# Side-chain swaps in an antibody against a putative pre-16S rRNA nuclease

The target is a putative pre-16S rRNA nuclease from a Gammaproteobacteria bacterium, possibly a single domain of it. The site is a mostly helical surface with an adjoining loop, and the binder is an antibody Fv.

Target sequence: MGAMSFDFGMSHIGVATIELTTSSVQPTTTIKAKKGRPSIEQLDLLLNTWKPTQLIVGLPLNMDDSESPMSKASRKFGKFLERRFSLPVHFVDERLTTIESKSRTSNAHSDHAIAACAIGESWLHELCVDKDRGGRDS

Starting VH and VL sequences: VH: QVQLVQSGAEVKKPGASVKVSCKAFGYTFTDYGIHWVRQAPGQGLEWVGWINPLLGATRYAQKFQGRVTMTRDTSISTAYMELSRLRSDDTAVYYCARLNYDLKFALDSWGQGTMVTVSS VL: DIQMTQSPSSVSASVGDRVTIACQASQYIDNQLNWYQQRPGKAPQLLIYAASSLYSGVPSRFSGSGSGTDFTLTINSLQPEDFATYYCQQNDILPLTFGGGTKLEIK

Here is the predicted structure of the unmutated complex.
């Protein structure tokens, strides 16, 4: 039982896998993209291999909470995933992840998959907060 | 020659269930989503939900959540829609349709329709 | 949910006429709009996708235009086979929703 998180980029899309039962996140791969259009073959293979039940996409908003060009492209990517795979897609705010600040320094493929891990970890943290609120029987 | 062939008409009593089949021909079944759309007599079109045949994942319109189940059998290229606790206002023609993402997610091929009549 | 409003609900026309059918979305959908033709007793058939792109095999007398919230299907020089019901459909947000249809009848 798992989820899959994505760090969207116009040329590369980082992918991490999330195991919900252990709350673990692993960097998995980077998918090629052409002007934001992902390789459908690579996506189909990934989702058929891992069979996630939920998908998570990082959302790089402007600091004033407004949409940036990249955040709009990330939402378009999320809509594509929903319409291709019939799975729920969740968005996670990327602005405060420490991995995002480090990903600009070296190995592009490793950096994207690591950024996808940070997105997955942030989503898991949100789930823990939501469980606490749901436990109050709201 | 893409073709979707549906099972035959059904007459049901209120409270019963119906299962409609949709067999795909002329293309790779797992490459395209299967959507279900219904049309009550003399009325417009209403989306019921869809299934990804590769993964088996489903999404349903809220109105049908809890009463509809969509499944598939990839070995025979067939999708199924089962609607339970039938009511008279479920009387409609039920269509399956193929979603083609290359055509910006348009429904490019439709089955012939299956009439489901719910009467006491 | 996105409500799709079609007008008119019916229109009477003659062979050779030009007919326009309007469709309005309750919110911005960019070009995420499709048009379908349904002949009596038959399944719908795709005519136009992405607001203005003609589906393969559809005659050039059909055209679509618009973006955002307001869309138009135009049929130039009606033929006998064009007398049917036409539906618009948005595919921007699930659930997919259809207009109420426009029935085109022989005058």
């Amino acid at each position: 039982m798992g989820a899959m998180s994505f760090d969207f980029g116009m040329s590369h899309i980082g992918v991490a896998t999330i195991e919900l039962t252990t709350s673990s996140v692993q960097p998995t791969t980077t998918i090629k993209a052409k002007k934001g259009r992902p390789s459908i073959e690579q996506l189909d293979l990934l989702l058929n291999t891992w069979k996630p039940t939920q998908l998570i996409v990082g959302l790089p908003l402007n600091m004033d909470d407004s949409e940036s060009p990249m955040s709009k492209a990330s939402r378009k990517f999320g809509k594509f995933l929903e319409r291709r795979f019939s799975l729920p897609v969740h968005f996670v705010d990327e602005r405060l992840t420490t991995i995002e600040s480090k990903s600009r320094t070296s190995n592009a493929h490793s950096d994207h998959a690591i950024a996808a891990c940070a997105i997955g970890e942030s989503w898991l943290h949100e789930l823990c907060v939501d469980k606490d609120r749901g436990g109050r029987d709201s | 020659q893409v073709q979707l062939v549906q099972s035959g008409a059904e007459v049901k009593k209120p409270g019963a269930s119906v299962k409609v089949s949709c067999k795909a021909f002329g293309y790779t079944f797992t490459d395209y989503g299967i959507h279900w759309v219904r049309q009550a007599p003399g009325q417009g079109l209403e989306w019921v939900g869809w299934i990804n045949p590769l993964l088996g994942a489903t999404r349903y319109a809220q109105k049908f959540q809890g009463r509809v189940t969509m499944t598939r059998d990839t070995s025979i290229s067939t999708a199924y829609m089962e609607l339970s606790r039938l009511r008279s206002d479920d009387t409609a023609v039920y269509y399956c349709a193929r979603l083609n993402y290359d055509l910006k997610f348009a429904l490019d091929s439709w089955g012939q329709g299956t009439m489901v009549t719910v009467s006491s | 949910d996105i409500q799709m409003t079609q007008s008119p609900s019916s229109v009477s026309a003659s062979v050779g006429d030009r007919v326009t059918i309007a469709c309005q979305a309750s919110q911005y959908i960019d070009n995420q709009l499709n048009w379908y033709q349904q002949r009596p007793g038959k399944a719908p058939q795709l005519l136009i996708y992405a607001a203005s792109s003609l589906y393969s095999g559809v005659p050039s007398r059909f055209s679509g235009s618009g973006s955002g919230t307001d869309f138009t299907l135009t049929i130039n020089s009606l033929q006998p086979e064009d007398f049917a019901t036409y539906y618009c459909q948005q595919n921007d947000i699930l659930p997919l929703t259809f207009g109420g249809g426009t029935k085109l009848e022989i005058k």

On the target, the site takes in helical residues Ile40, Asp44, Leu47 and Asn48, another helical stretch bearing Lys79, Phe80, Glu82, Arg83, Arg84 and Phe85, and loop residues Ser86 and Leu87. Antibody residues are marked VH or VL and numbered sequentially along each chain.

All structures and binding effects here are computed and would need experiments to confirm them. Each design is compared with the parent sequence, meaning the best one up to that point.

## 1. VH Ala106Gly

Q: Is the VH Ala106Gly design predicted to bind less well than the parent sequence?

A: Yes, less well. VH Ala106, in CDR-H3, has no stable contact with the target, yet the glycine design yields no reliable binding pose. Glycine may make the loop too flexible.

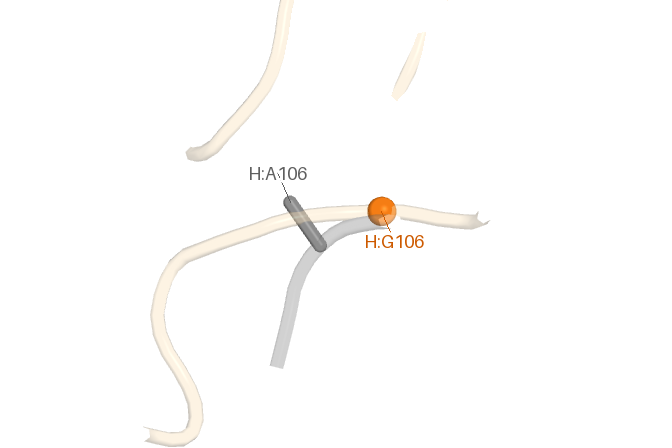
VH Ala106Gly has no target residue near enough to draw, and close-ups show the old side chain in gray, the new in orange and any target residues in blue. Each close-up shows one of several predicted models, with close polar atoms joined by dashes; only those that persist from model to model count as bonds in the text.

## 2. VH Thr58Asp

Q: Is VH Thr58Asp predicted to be deleterious to binding?

A: Yes, deleterious. VH Thr58, in CDR-H2, only grazes target Ser86, and with aspartate the antibody cannot be placed confidently. So faint a contact does not explain the loss.

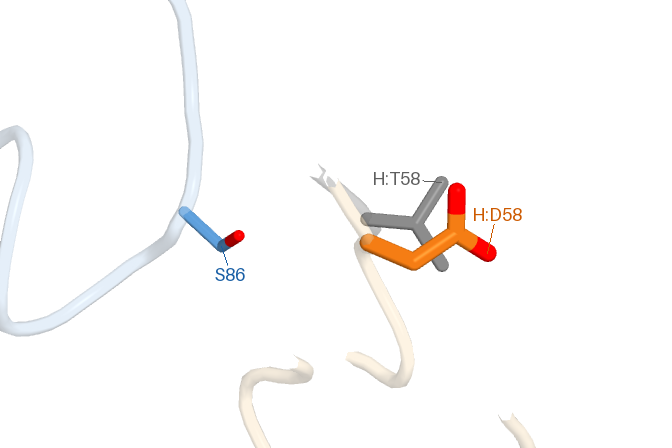
VH Thr58Asp is shown with target Ser86.

## 3. VH Phe105Tyr

Q: How does VH Phe105Tyr rank against the parent sequence in predicted binding?

A: Above it, and the swap is carried forward. VH Phe105, in CDR-H3, rests against target Phe80 and Arg83. Tyrosine keeps both contacts, reaches target Lys79 and hydrogen-bonds to the Phe80 backbone, so its hydroxyl plausibly adds a polar anchor to a ring that already fits.

Elsewhere, target Arg84 gains a salt bridge with VH Asp31 and a hydrogen bond with VH Tyr101. In exchange, VH Tyr101 leaves target Ile40, VL Leu94 leaves target Glu82, and VL Asp92 loses its salt bridge to target Lys79.

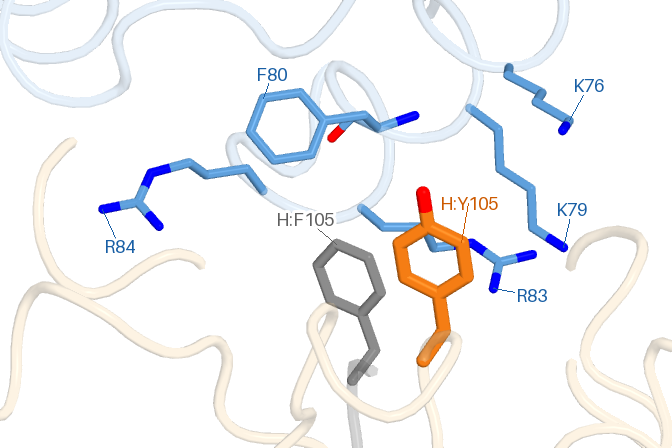
VH Phe105Tyr is shown with target Lys76, Lys79, Phe80, Arg83 and Arg84.

## 4. VL Ile93Tyr

Q: Consider VL Ile93Tyr. Does it raise, lower or preserve predicted binding?

A: It lowers it sharply. VL Ile93, in CDR-L3, just brushes target Arg83, and the tyrosine design has no dependable pose. The larger ring may disturb its loop neighbours, which also contact that arginine.

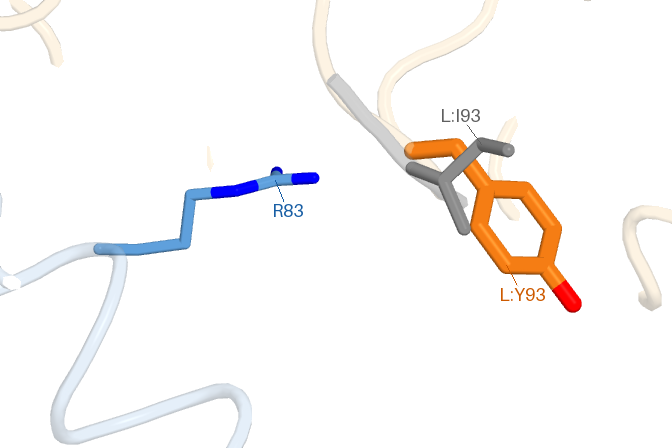
VL Ile93Tyr is shown with target Arg83.

## 5. VH Asn52His

Q: Is the VH Asn52His design expected to bind less well than the parent sequence?

A: Yes, far less well. VH Asn52, in CDR-H2, hydrogen-bonds to the backbone of target Arg84 and lies against Phe85. Histidine leaves the complex uncertain, perhaps because its ring is too bulky so near the target backbone.

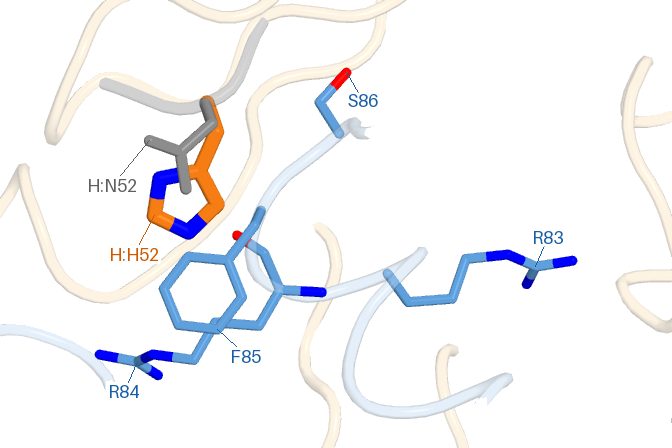
VH Asn52His is overlaid on the parent's pose beside target Arg83, Arg84, Phe85 and Ser86.

## 6. VH Leu54Asn

Q: Is VH Leu54Asn deleterious to modelled binding?

A: Yes, severely. VH Leu54, in CDR-H2, leans on target Asp44, while the asparagine design finds no convincing pose. Even beside a charged residue, nonpolar packing may be worth more than a potential hydrogen bond.

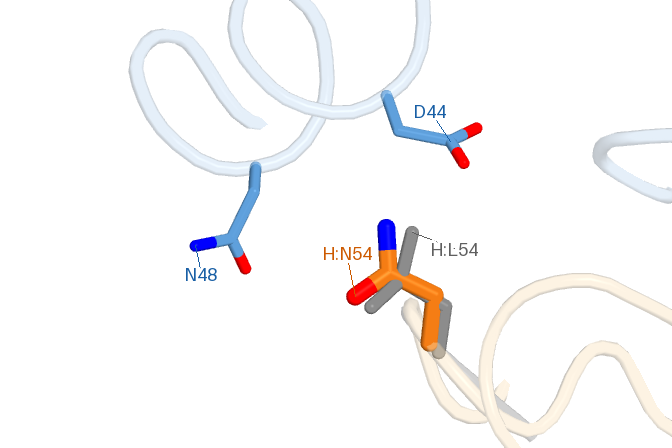
VH Leu54Asn is shown with target Asp44 and Asn48.

## 7. VH Asp31Tyr

Q: Where does VH Asp31Tyr stand against the parent sequence in computed binding?

A: About level, so the swap is not kept. VH Asp31, in CDR-H1, forms a salt bridge with target Arg84 but sits near the like charge of target Asp44. Tyrosine gives up both, lies against target Ile40 and Arg84, and retains the backbone hydrogen bond to Arg84.

Elsewhere, VL Asp92 regains its salt bridge, VH Tyr101 loses its hydrogen bond, and VH Trp50 trades contact with target Glu82 for Arg84. The gains and losses appear to cancel.

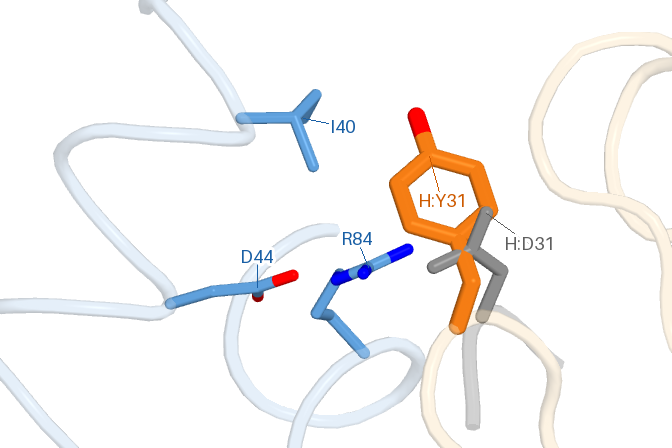
VH Asp31Tyr is shown with target Ile40, Asp44 and Arg84.

## 8. VL Asp92Leu

Q: Consider VL Asp92Leu. Does predicted binding rise, fall or hold?

A: It falls steeply. VL Asp92, in CDR-L3, makes a backbone hydrogen bond to target Arg83, and with leucine no trustworthy pose emerges. Leucine removes a negative charge near target Lys79 and Arg83, which may matter even though the parent lacks a salt bridge here.

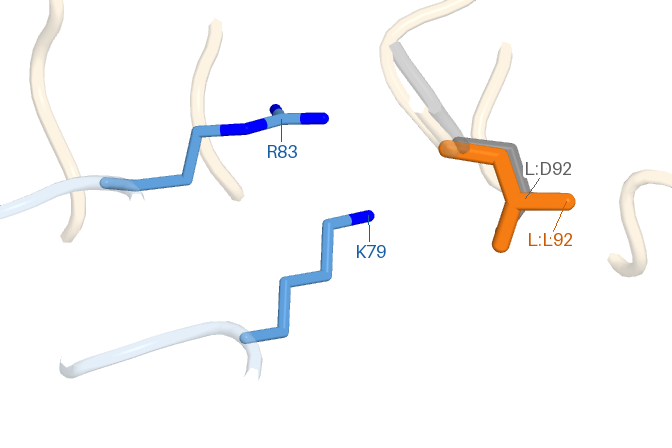
VL Asp92Leu is overlaid on the parent's pose beside target Lys79 and Arg83.

## 9. VL Leu94Tyr

Q: Is the VL Leu94Tyr design predicted to bind less well than the parent sequence?

A: Yes, much less well. VL Leu94, in CDR-L3, sits against target Arg83, whereas the tyrosine design cannot be positioned reliably. The space may be too tight for a long, rigid ring.

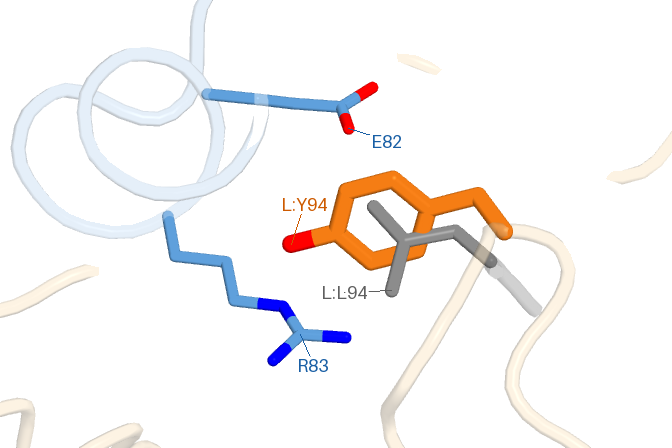
VL Leu94Tyr is shown with target Glu82 and Arg83.

## 10. VL Asp92Tyr

Q: Is VL Asp92Tyr expected to harm binding?

A: Yes, greatly. The parent's backbone hydrogen bond from VL Asp92 to target Arg83 gives way to an uncertain pose. Tyrosine and leucine fare alike here, suggesting a need for aspartate's charge, its small size, or both.

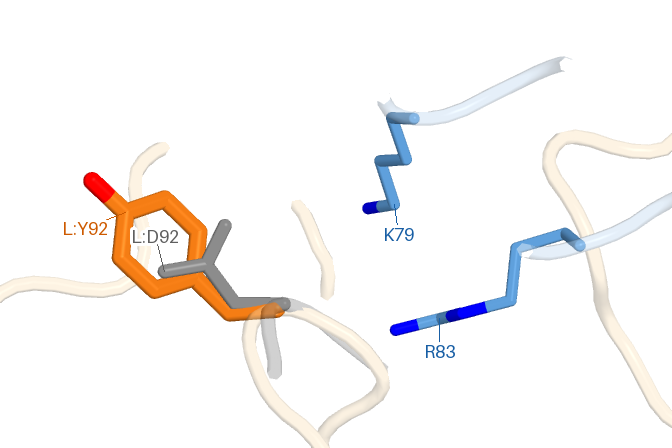
VL Asp92Tyr is overlaid on the parent's pose beside target Lys79 and Arg83.

## 11. VL Gln32Tyr

Q: How does VL Gln32Tyr rank against the parent sequence in modelled binding?

A: Above it, and the swap is kept. VL Gln32, in CDR-L1, hydrogen-bonds to target Lys79, while tyrosine lies against that lysine instead. Lys79 also loses a backbone hydrogen bond with VL Asn91 but gains one, plus a salt bridge, with VL Asp92. The ring may support the lysine's hydrocarbon stem and steer its charge toward the aspartate.

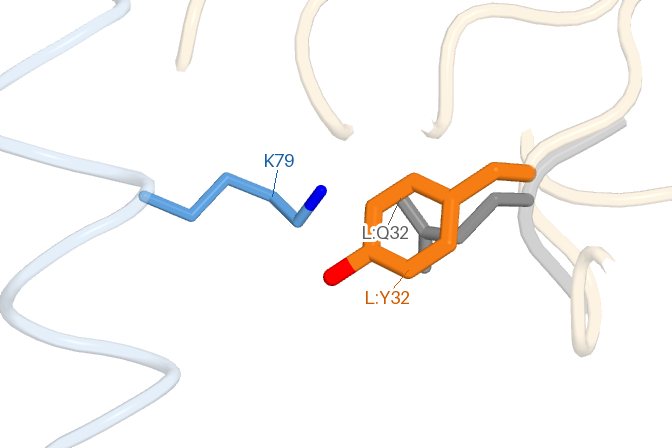
VL Gln32Tyr is shown with target Lys79.

## 12. VL Leu96Phe

Q: Consider VL Leu96Phe. Does it raise, lower or preserve computed binding?

A: It lowers it. VL Leu96, in CDR-L3, makes no lasting target contact. Phenylalanine reaches target Arg83, as VH Leu99 now does, while VH Ala57 loses target Leu87. Added contact is no guarantee of improvement, and the extra bulk may shift the fit elsewhere.

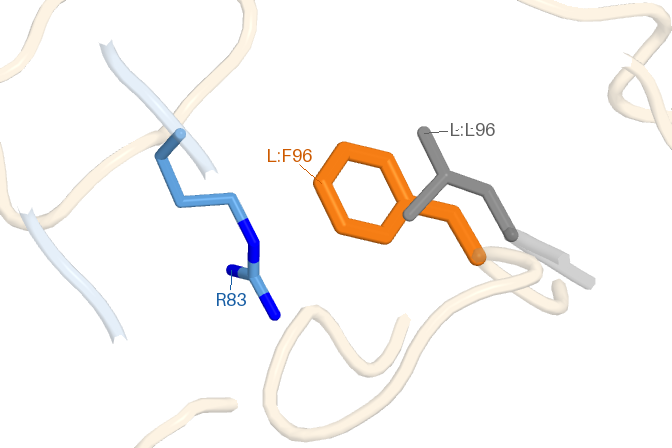
VL Leu96Phe is shown with target Arg83.

## 13. VH Tyr101Asn

Q: Is the VH Tyr101Asn design expected to bind less well than the parent sequence?

A: Yes, far less well. VH Tyr101, in CDR-H3, presses against target Phe80 and Arg84 and hydrogen-bonds to the latter. The asparagine design lacks a credible pose, probably because a short amide cannot replace the ring's reach and surface.

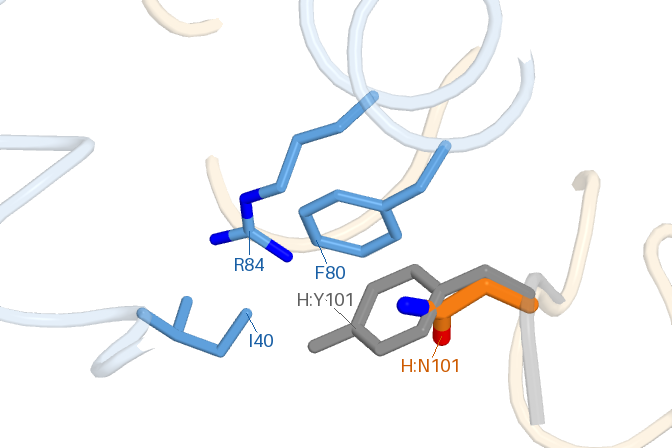
VH Tyr101Asn is overlaid on the parent's pose beside target Ile40, Phe80 and Arg84.

## 14. VL Tyr32Lys

Q: Is VL Tyr32Lys deleterious to predicted binding?

A: Yes, strongly. The swap removes the ring lying against target Lys79, and the antibody's placement becomes unreliable. Repulsion between the lysines likely compounds the lost packing.

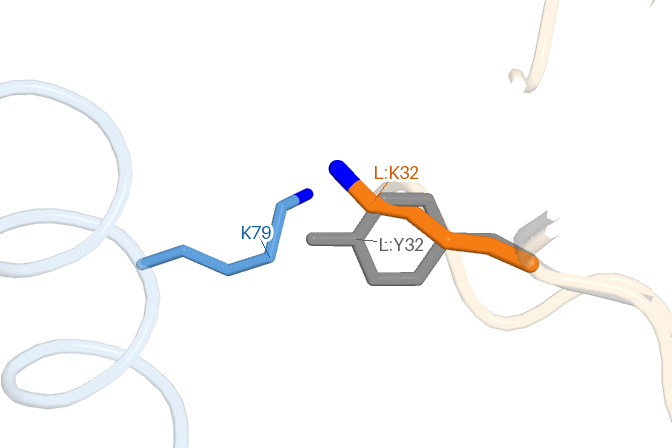
VL Tyr32Lys is overlaid on the parent's pose beside target Lys79.

## 15. VH Tyr105Phe

Q: Where does VH Tyr105Phe rank against the parent sequence in predicted binding?

A: Far below it. Phenylalanine still touches target Phe80 and Arg83 but loses the Lys79 contact and the hydrogen bond to the Phe80 backbone. The salt bridge from VH Asp31 to target Arg84 also goes, as does VH Trp50's contact with target Glu82. This reversal of design 3 supports the value of the hydroxyl.

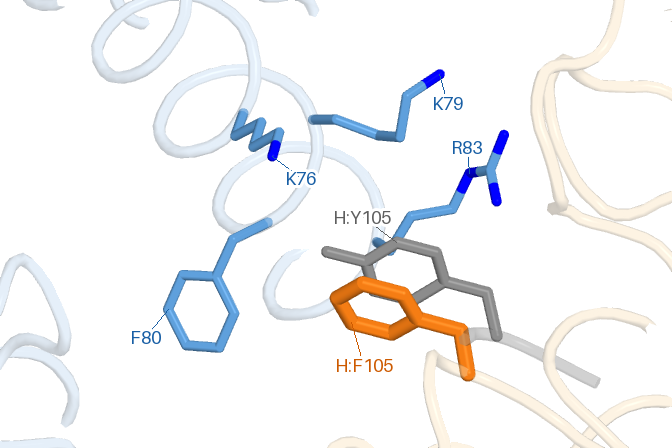
VH Tyr105Phe is shown with target Lys76, Lys79, Phe80 and Arg83.

## 16. VH Asn52Ala

Q: Consider VH Asn52Ala. Does it raise, lower or preserve modelled binding?

A: It raises it, and the swap is kept. Alanine gives up asparagine's hydrogen bond to the backbone of target Arg84, stays against Phe85 and adds contact with Ser86. Taken with the histidine result, this suggests that a compact fit matters more here than that bond.

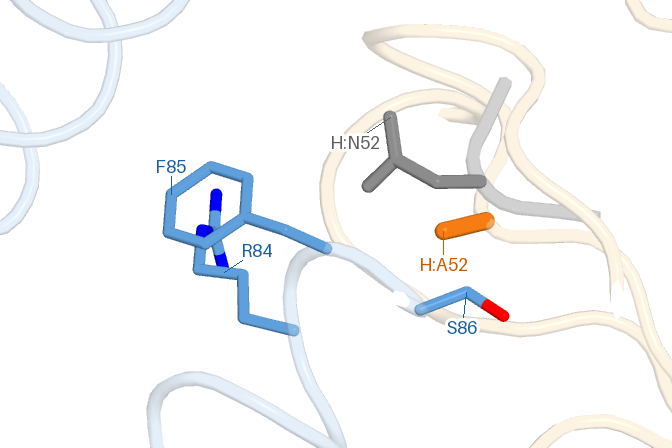
VH Asn52Ala is shown with target Arg84, Phe85 and Ser86.

## The resulting antibody

The best design combines VH Phe105Tyr, VL Gln32Tyr and VH Asn52Ala. Its predicted binding ranks far above the start, and its interface is modelled with moderate confidence.

Final VH and VL sequences: VH: QVQLVQSGAEVKKPGASVKVSCKAFGYTFTDYGIHWVRQAPGQGLEWVGWIAPLLGATRYAQKFQGRVTMTRDTSISTAYMELSRLRSDDTAVYYCARLNYDLKYALDSWGQGTMVTVSS VL: DIQMTQSPSSVSASVGDRVTIACQASQYIDNYLNWYQQRPGKAPQLLIYAASSLYSGVPSRFSGSGSGTDFTLTINSLQPEDFATYYCQQNDILPLTFGGGTKLEIK

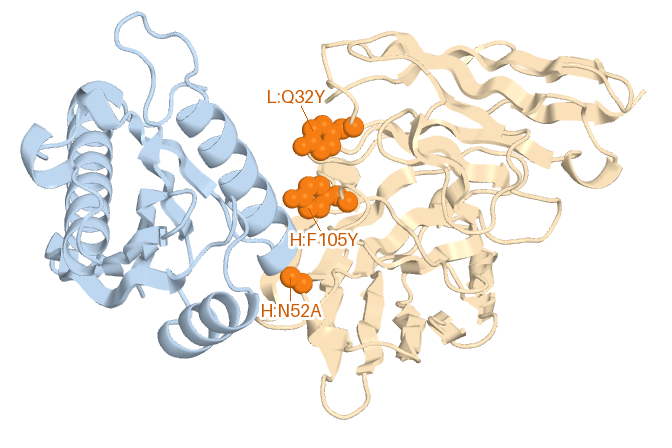
The whole final complex shows the target in pale blue, the antibody in pale orange and side chains that differ from the start as orange spheres.

## What this target wants

Around target Lys79, Phe80 and Arg83, the predictions favor tyrosines at VL 32, VH 101 and VH 105, with VL Asp92 supplying a complementary charge. Tyrosine outranks phenylalanine at VH 105 in both comparisons, although the final model keeps only its packing against target Lys79 and Arg83, so the hydrogen bond may not be the whole explanation.

Beside target Phe85 and Ser86, they favor a small alanine at VH 52, and they prefer leucine to the alternatives tried at VH 54 and VL 94. VH 31 accepts aspartate or tyrosine. VH Trp50 and Leu55 add packing and VH Arg59 pairs with target Glu82, though these positions are untested.

The predictions argue against larger rings at VH 52 and VL 92, 93, 94 and 96, a positive charge at VL 32, and short polar replacements at VH 54 and 101. They also disfavor glycine at VH 106 and aspartate at VH 58, even though those positions make little or no contact with the target.